# Shaping a nanobody for a polyketide cyclase/dehydrase

How does a small antibody grip a patch where greasy side chains sit among charged ones? Covering nonpolar surface is favorable, but stripping water from a charge costs energy. That is the problem posed by this polyketide cyclase/dehydrase from Oscillospiraceae, shown here as what may be a single domain.

Target sequence: MKRERISQMAAVLHAPVEQVWNVVTDNTDWSWRSDLCAIKEKPDGVTFIEYPKKGSETVFRIVKKDPYRLYAFHMEHAMFTGEWTGEFSKAPSGGTCIVFTERLRIRNPVIWLLSFALMDLHGMQERYFHDLRVKLGEKSDEEA

Starting nanobody: EVQLVESGGGLVQAGGSLRLSCVASGIISNSDPMAWYRQPPGNERDWVATIYDDKTYYADSVKGRFTVSRDNAKNTLYLQMNSLEPEDTATYYCWDYSRMIWGQGTLVTVSS

Modelled complex:
């Protein structure tokens, strides 16, 4: 049994794709993320660690970085492994369309069942998109 | 199935140079991070250098002496090693982050 959780969320932003990409991929300017205490980059150029305000750290390893189009990484956490994919494109309206996909494989079957009750993956993505819009100086789509 | 094949290792005196090659059997591109690692005798594999998106990264122990580069038309990753020291003695491995595959390794021995 794979014990997988998959969450995908899309948004349309007003900012141009280069600006959105630079904000998402800049691990040195992470304070806009309301869920984090820190991001630390490893010297290998592909590994970074997110230290959340709640819970334990996640280790990320970049597996694809195609500027302004595709950003993907592998995730390692005490409770799960996973993959994250961010797709970027120009929106027909002139801004940016983003599609972020997170696939988690939960290590323990009991924790996998509990994760449906205790881990709000969609809500975590919504918080990320809200923080991103604030960083870009934009209003949330939910407010419109 | 993609395979990575390293070559160019050998015996060299301290202060010498070697150029390692890693040929991929599939297409590689700038968006595919690739790296060199090394495993000294009796030790764990250590990171040496990474390349992607026209950027290069180096372990402190090799900065200024080693240069990683790639030729995407030939599906080949290179490691130019200059000013070699006995501590550089190791089996050198090519690593493809996107495919999560290792090469078979090429032995470099640096004698004093």
């Amino acid at each position: 049994m794979k014990r997988e959780r998959i969450s995908q969320m899309a948004a349309v932003l007003h900012a141009p794709v280069e600006q959105v990409w630079n904000v998402v991929t800049d691990n040195t300017d992470w304070s806009w993320r309301s869920d984090l205490c820190a991001i630390k980059e490893k010297p290998d150029g592909v590994t970074f660690i997110e230290y959340p305000k709640k819970g334990s750290e996640t280790v990320f390893r970049i597996v694809k970085k195609d500027p302004y189009r595709l950003y993907a990484f592998h995730m390692e956490h005490a409770m799960f492994t996973g993959e994250w994919t961010g797709e970027f494109s120009k929106a027909p309206s002139g801004g940016t369309c983003i599609v972020f996909t997170e696939r988690l494989r939960i290590r323990n079957p009991v924790i996998w069942l509990l994760s449906f009750a205790l881990m709000d993956l969609h809500g975590m993505q919504e918080r990320y998109f809200h923080d991103l819009r604030v960083k870009l100086g934009e209003k949330s789509d939910e407010e419109a | 199935e993609v395979q990575l094949v390293e070559s160019g290792g050998g015996l060299v005196q301290a202060g010498g140079s070697l150029r390692l090659s890693c040929v991929a059997s599939g297409i590689i591109s700038n968006s595919d991070p690739m790296a060199w690692y090394r495993q000294p005798p009796g030790n764990e594999r250590d990171w040496v250098a990474t390349i992607y998106d026209d950027k290069t990264y180096y372990a402190d122990s090799v900065k200024g002496r080693f240069t990683v580069s790639r030729d995407n038309a030939k599906n080949t990753l290179y490691l130019q090693m200059n000013s070699l020291e006995p501590e550089d003695t190791a089996t050198y491995y090519c690593w493809d982050y996107s495919r999560m595959i290792w090469g078979q390794g090429t032995l470099v021995t640096v004698s004093s």

The structures here are modeled, so every effect on binding is a prediction rather than a measurement. Numbering runs sequentially along each chain, not by an antibody convention. Changes are always in the binder, and CDR1, CDR2 and CDR3 are its binding loops. Each candidate is compared with the baseline, the best design so far.

## 1. Y52L/Y97D

The starting design has no reliable placement on the target, so its contacts are unknown. Could Y52L/Y97D, replacing tyrosines in CDR2 and CDR3, give a tighter hold?

Prediction: No, a looser hold. Trading the rings for a leucine and a negative charge leaves the placement uncertain.

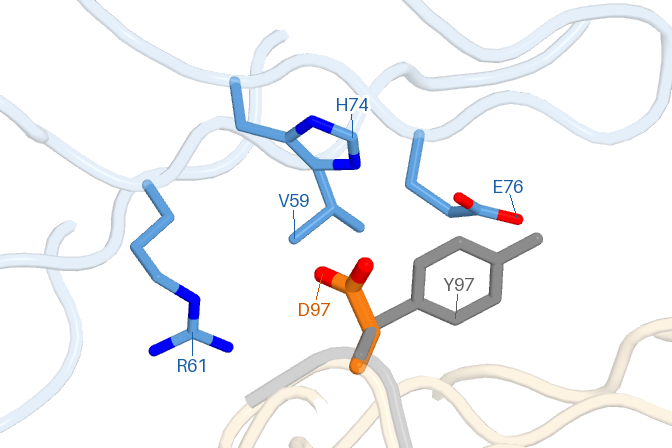
Y97D near target V59, R61, H74 and E76, with the old binder overlaid on the new pose (old side chain gray, new orange, target blue). Only one of the repeated predictions is pictured each time, with dashes for its possible hydrogen bonds; the text follows the consensus of the predictions, so the two can differ.

## 2. Y57V/Y97L

Y57V/Y97L makes two rings aliphatic, in CDR2 and CDR3, neither with known contacts. Should I worry about binding?

Prediction: Yes, it worsens. No dependable interface emerges to explain why.

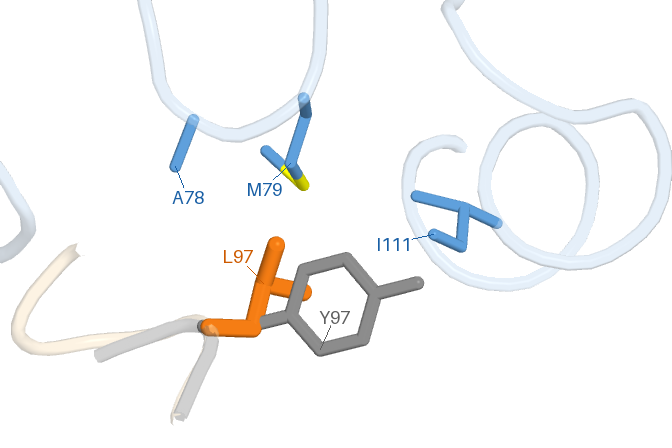
Y97L near target A78, M79 and I111, with the old binder overlaid.

## 3. Y97F/S98K

Y97F/S98K removes two CDR3 hydroxyls, partners unknown, and adds a positive charge. Is this a better binder than the baseline?

Prediction: No, a poorer one. Where it sits remains unclear.

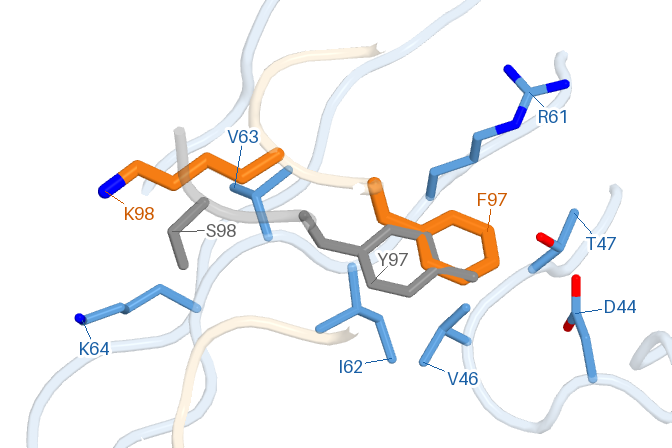
Y97F/S98K with target D44, V46, T47 and R61 through K64.

## 4. D32S/D53K

Does D32S/D53K, replacing unplaced aspartates in CDR1 and CDR2, gain or lose affinity?

Prediction: It loses affinity. The loops become more positive without finding a convincing site.

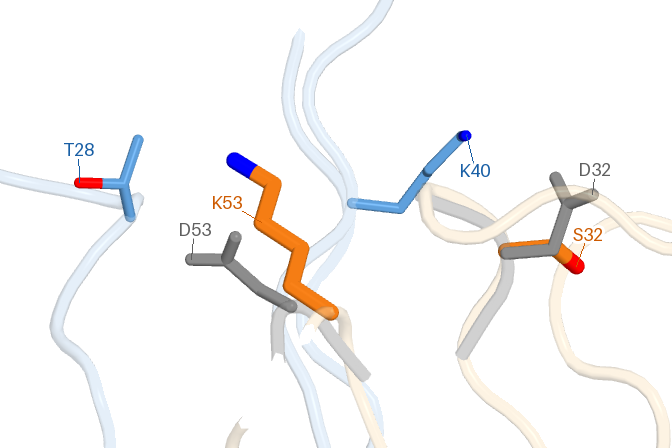
D32S/D53K near target T28 and K40, with the old binder overlaid.

## 5. Y97W/S98R

What is the expected outcome of Y97W/S98R, which enlarges two CDR3 residues with no established contacts?

Prediction: Probably diminished binding. The extra bulk brings no trustworthy contacts.

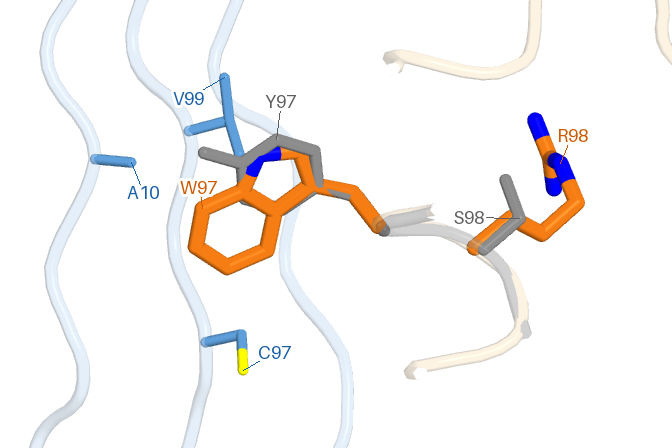
Y97W/S98R near target A10, C97 and V99, with the old binder overlaid.

## 6. Y52H/S98T

Could Y52H/S98T, giving CDR2 a smaller ring and CDR3 an extra methyl where contacts are unknown, tighten the hold?

Prediction: No, the hold stays similar, though a credible pose appears. H52 rests against target K65, and T98 hydrogen-bonds to the backbone of target V63. Keeping a small hydroxyl side chain at 98 may suit that strand. The starting design remains the baseline.

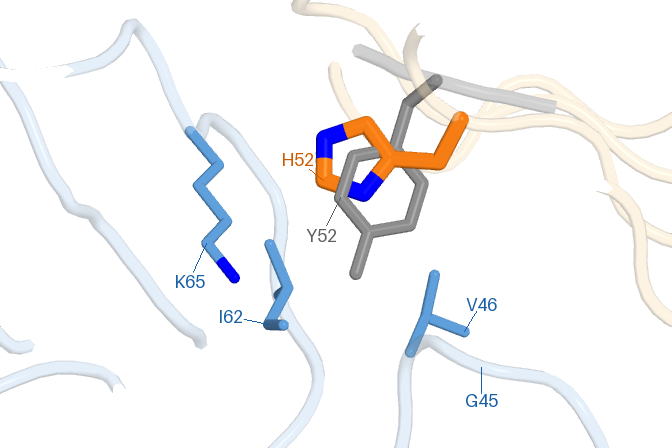
Y52H with target G45, V46, I62 and K65.

## 7. S31Q/S98M

S31Q/S98M lengthens serines in CDR1 and CDR3, neither with an assigned partner. Might that harm binding?

Prediction: Yes, it worsens, and the pose is unresolved. Methionine lacks the hydroxyl, but either change could be responsible.

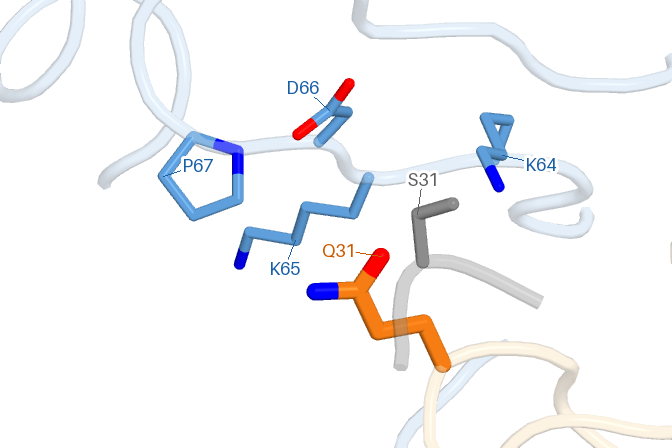
S31Q with target K64, K65, D66 and P67.

## 8. T50K/S98L

Is T50K/S98L, replacing unplaced hydroxyl residues in CDR2 and CDR3, a better binder?

Prediction: No, a poorer one. Losing short hydrogen-bonding side chains may matter, but no firm pose supports this.

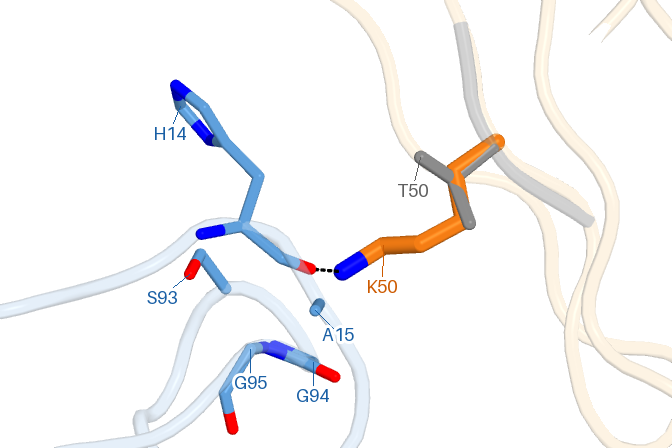
T50K near target H14, A15, S93, G94 and G95, with the old binder overlaid.

## 9. Y57R/Y97L

Does Y57R/Y97L, exchanging tyrosines of unknown role for a cation and a leucine, gain or lose affinity?

Prediction: It loses affinity. Arginine could pair with an acidic target residue, but no reliable pairing appears.

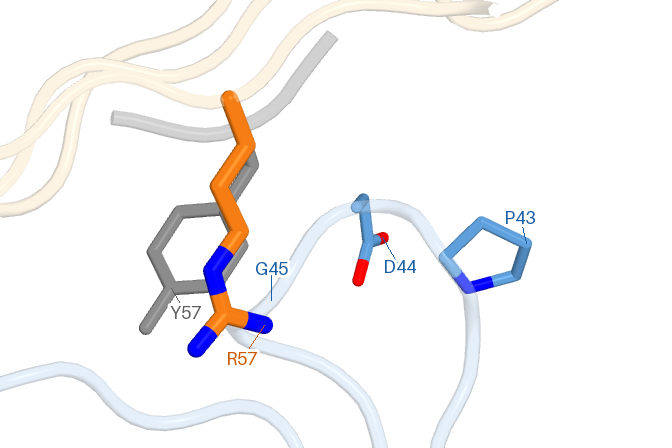
Y57R with target P43, D44 and G45.

## 10. Y52E/Y57N

What should we expect from Y52E/Y57N, which turns two unplaced CDR2 rings into smaller polar groups?

Prediction: Probably diminished binding, with no settled orientation. The loop may have less nonpolar surface to offer.

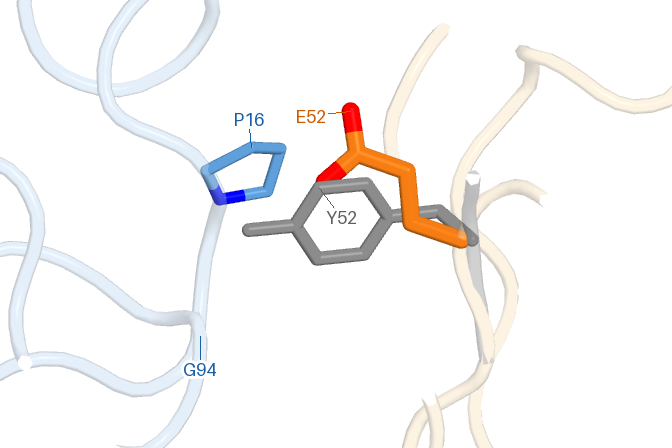
Y52E near target P16 and G94, with the old binder overlaid.

## 11. Y52F/Y57L

Could Y52F/Y57L, making those same unplaced residues greasier, give a tighter hold?

Prediction: No, a looser hold, again without a clear site. Greasiness alone seems insufficient.

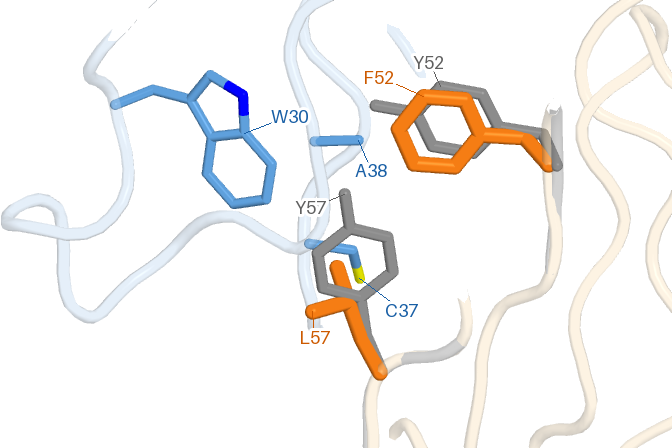
Y52F/Y57L near target W30, C37 and A38, with the old binder overlaid.

## 12. S31L/Y97H

S31L/Y97H enlarges a CDR1 residue and shrinks a CDR3 ring, both without known partners. Is that cause for concern?

Prediction: Yes, binding worsens. The model is too uncertain to say why.

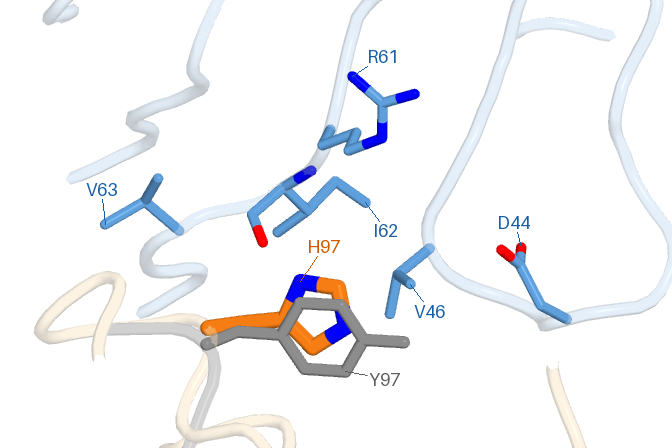
Y97H with target D44, V46, R61, I62 and V63.

## 13. S31A/Y52L

Is S31A/Y52L, trimming unplaced residues in CDR1 and CDR2 to nonpolar ones, a better binder?

Prediction: Yes, a far better one, with a well-defined pose. A31 forms a backbone-to-backbone hydrogen bond with target K65 and touches target D66, while L52 lies against target K65. A small residue at 31 may let the backbones approach, and leucine can cover the hydrocarbon stem of lysine.

Neither change earns sole credit, and Y52L was also in candidate 1, where binding was predicted to fall. Both carry forward into the new baseline.

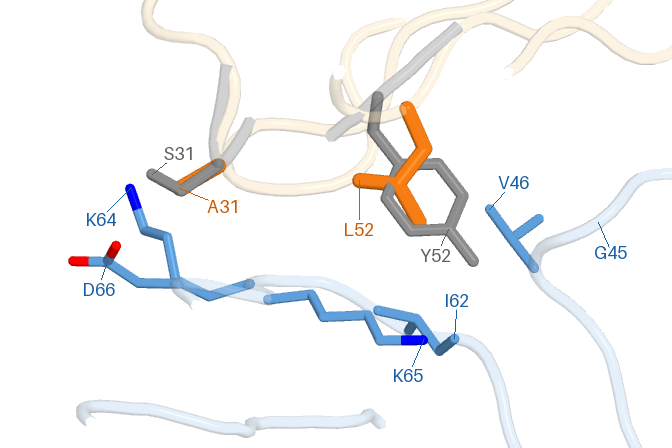
S31A/Y52L with target G45, V46, I62, K64, K65 and D66.

## 14. L52E/Y57F

Binder L52 touches target K65, and binder Y57 covers target D44 and G45. Does L52E/Y57F gain or lose affinity?

Prediction: It loses a great deal, and the pose becomes unreliable. Glutamate might seem a natural partner for lysine, but it may pay heavily for shedding water where leucine fitted. With two changes at once, that blame is tentative. The baseline stands.

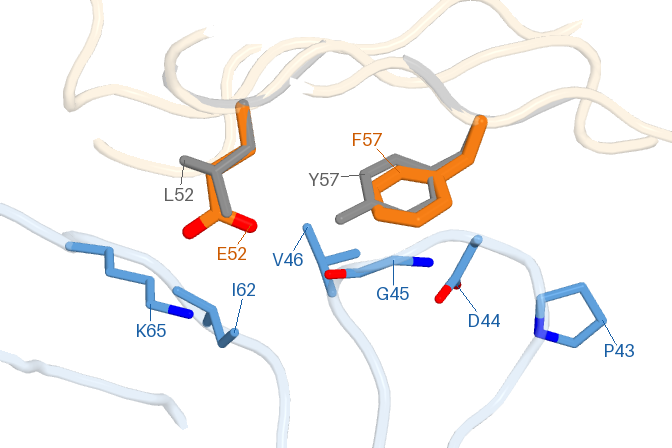
L52E/Y57F overlaid on the earlier design's pose, with target P43 through V46, I62 and K65.

## 15. D53G/Y57F

In CDR2, D53 makes no lasting target contact, while Y57 rests on target D44 and G45. What is the expected outcome of D53G/Y57F?

Prediction: Probably improved binding. F57 keeps the same partners and G53 has none, so contacts do not explain the gain. Glycine may ease the loop's turn or remove an unhelpful charge. Since F57 is tolerated here, L52E looks the likelier culprit in candidate 14. Both changes enter the baseline.

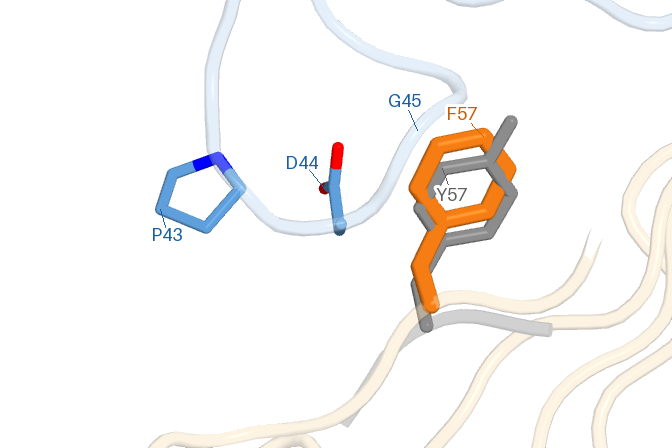
Y57F with target P43, D44 and G45.

## 16. F57Y/Y97L

Binder F57 covers target D44 and G45, and binder Y97 leans on target V46. Could F57Y/Y97L tighten the hold?

Prediction: No, a looser hold. Both positions keep their partners, and binder S98 gains a contact with target V63, but binder P33 loses touch with target I62. Leucine may fill the space less well than a ring, shifting the fit. The baseline is unchanged.

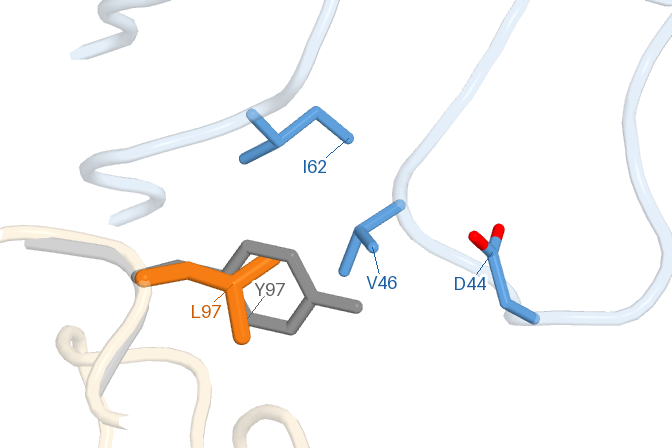
Y97L with target D44, V46 and I62.

## 17. D32M/F57Y

D32 in CDR1 forms a salt bridge with target K64, and F57 sits on target D44 and G45. Should I worry that D32M/F57Y might wreck binding?

Prediction: No, it should enhance it. M32 lies against target K64, and Y57 keeps the ring's contacts. An exposed salt bridge can be worth little in water, so covering the lysine stem may pay more, although D32M is never tested alone. F57Y appears in both this gain and the preceding loss, which points to Y97L as the problem there. Both changes are kept.

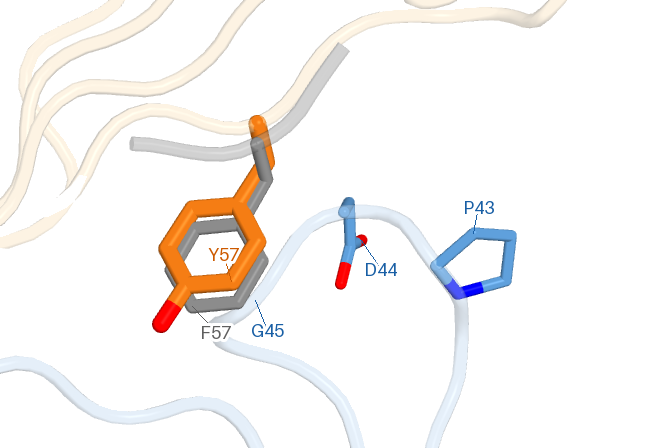
F57Y with target P43, D44 and G45.

## What does this target want from a binder?

Candidate 17 is the best design overall, predicted to bind far better than the start. Its net changes are S31A/D32M/Y52L/D53G.

Final nanobody: EVQLVESGGGLVQAGGSLRLSCVASGIISNAMPMAWYRQPPGNERDWVATILGDKTYYADSVKGRFTVSRDNAKNTLYLQMNSLEPEDTATYYCWDYSRMIWGQGTLVTVSS

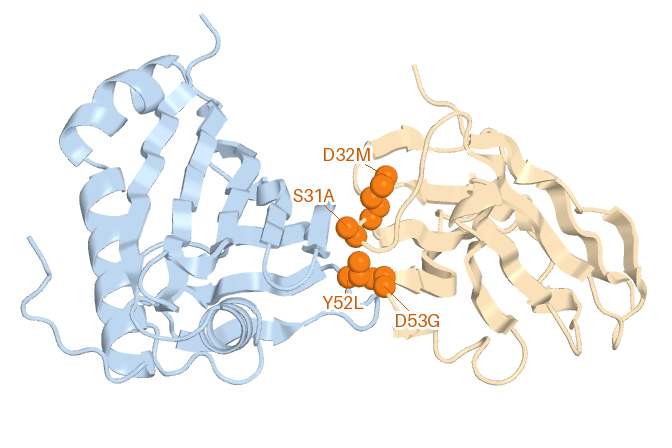
The final complex, target pale blue and binder pale orange, with side chains that differ from the start as orange spheres.

Along the target strand from I62 to D66, the predictions favor backbone hydrogen bonds surrounded by nonpolar contacts. Small binder residues suit those bonds: A31 pairs with the backbone of target K65, and S98 with that of target V63. Binder M32 covers target K64, L52 covers target I62 and K65, and P33 meets target V46, I62 and V63.

At the target loop from P43 to V46, they favor rings. The binder's framework residue W47 touches target P43 and D44, tyrosine or phenylalanine at 57 covers target D44 and G45, and Y97 meets target V46. Binder T50 adds a short hydroxyl side chain that bonds to the backbone of target D44. Glycine at binder position 53 is acceptable without making steady contact.

The predictions argue against long side chains at binder positions 31, 50 and 98, against replacing Y97, and against assuming that the target's lysines need acidic partners at 32 or 52. Because every candidate carries two changes, these preferences remain inferences.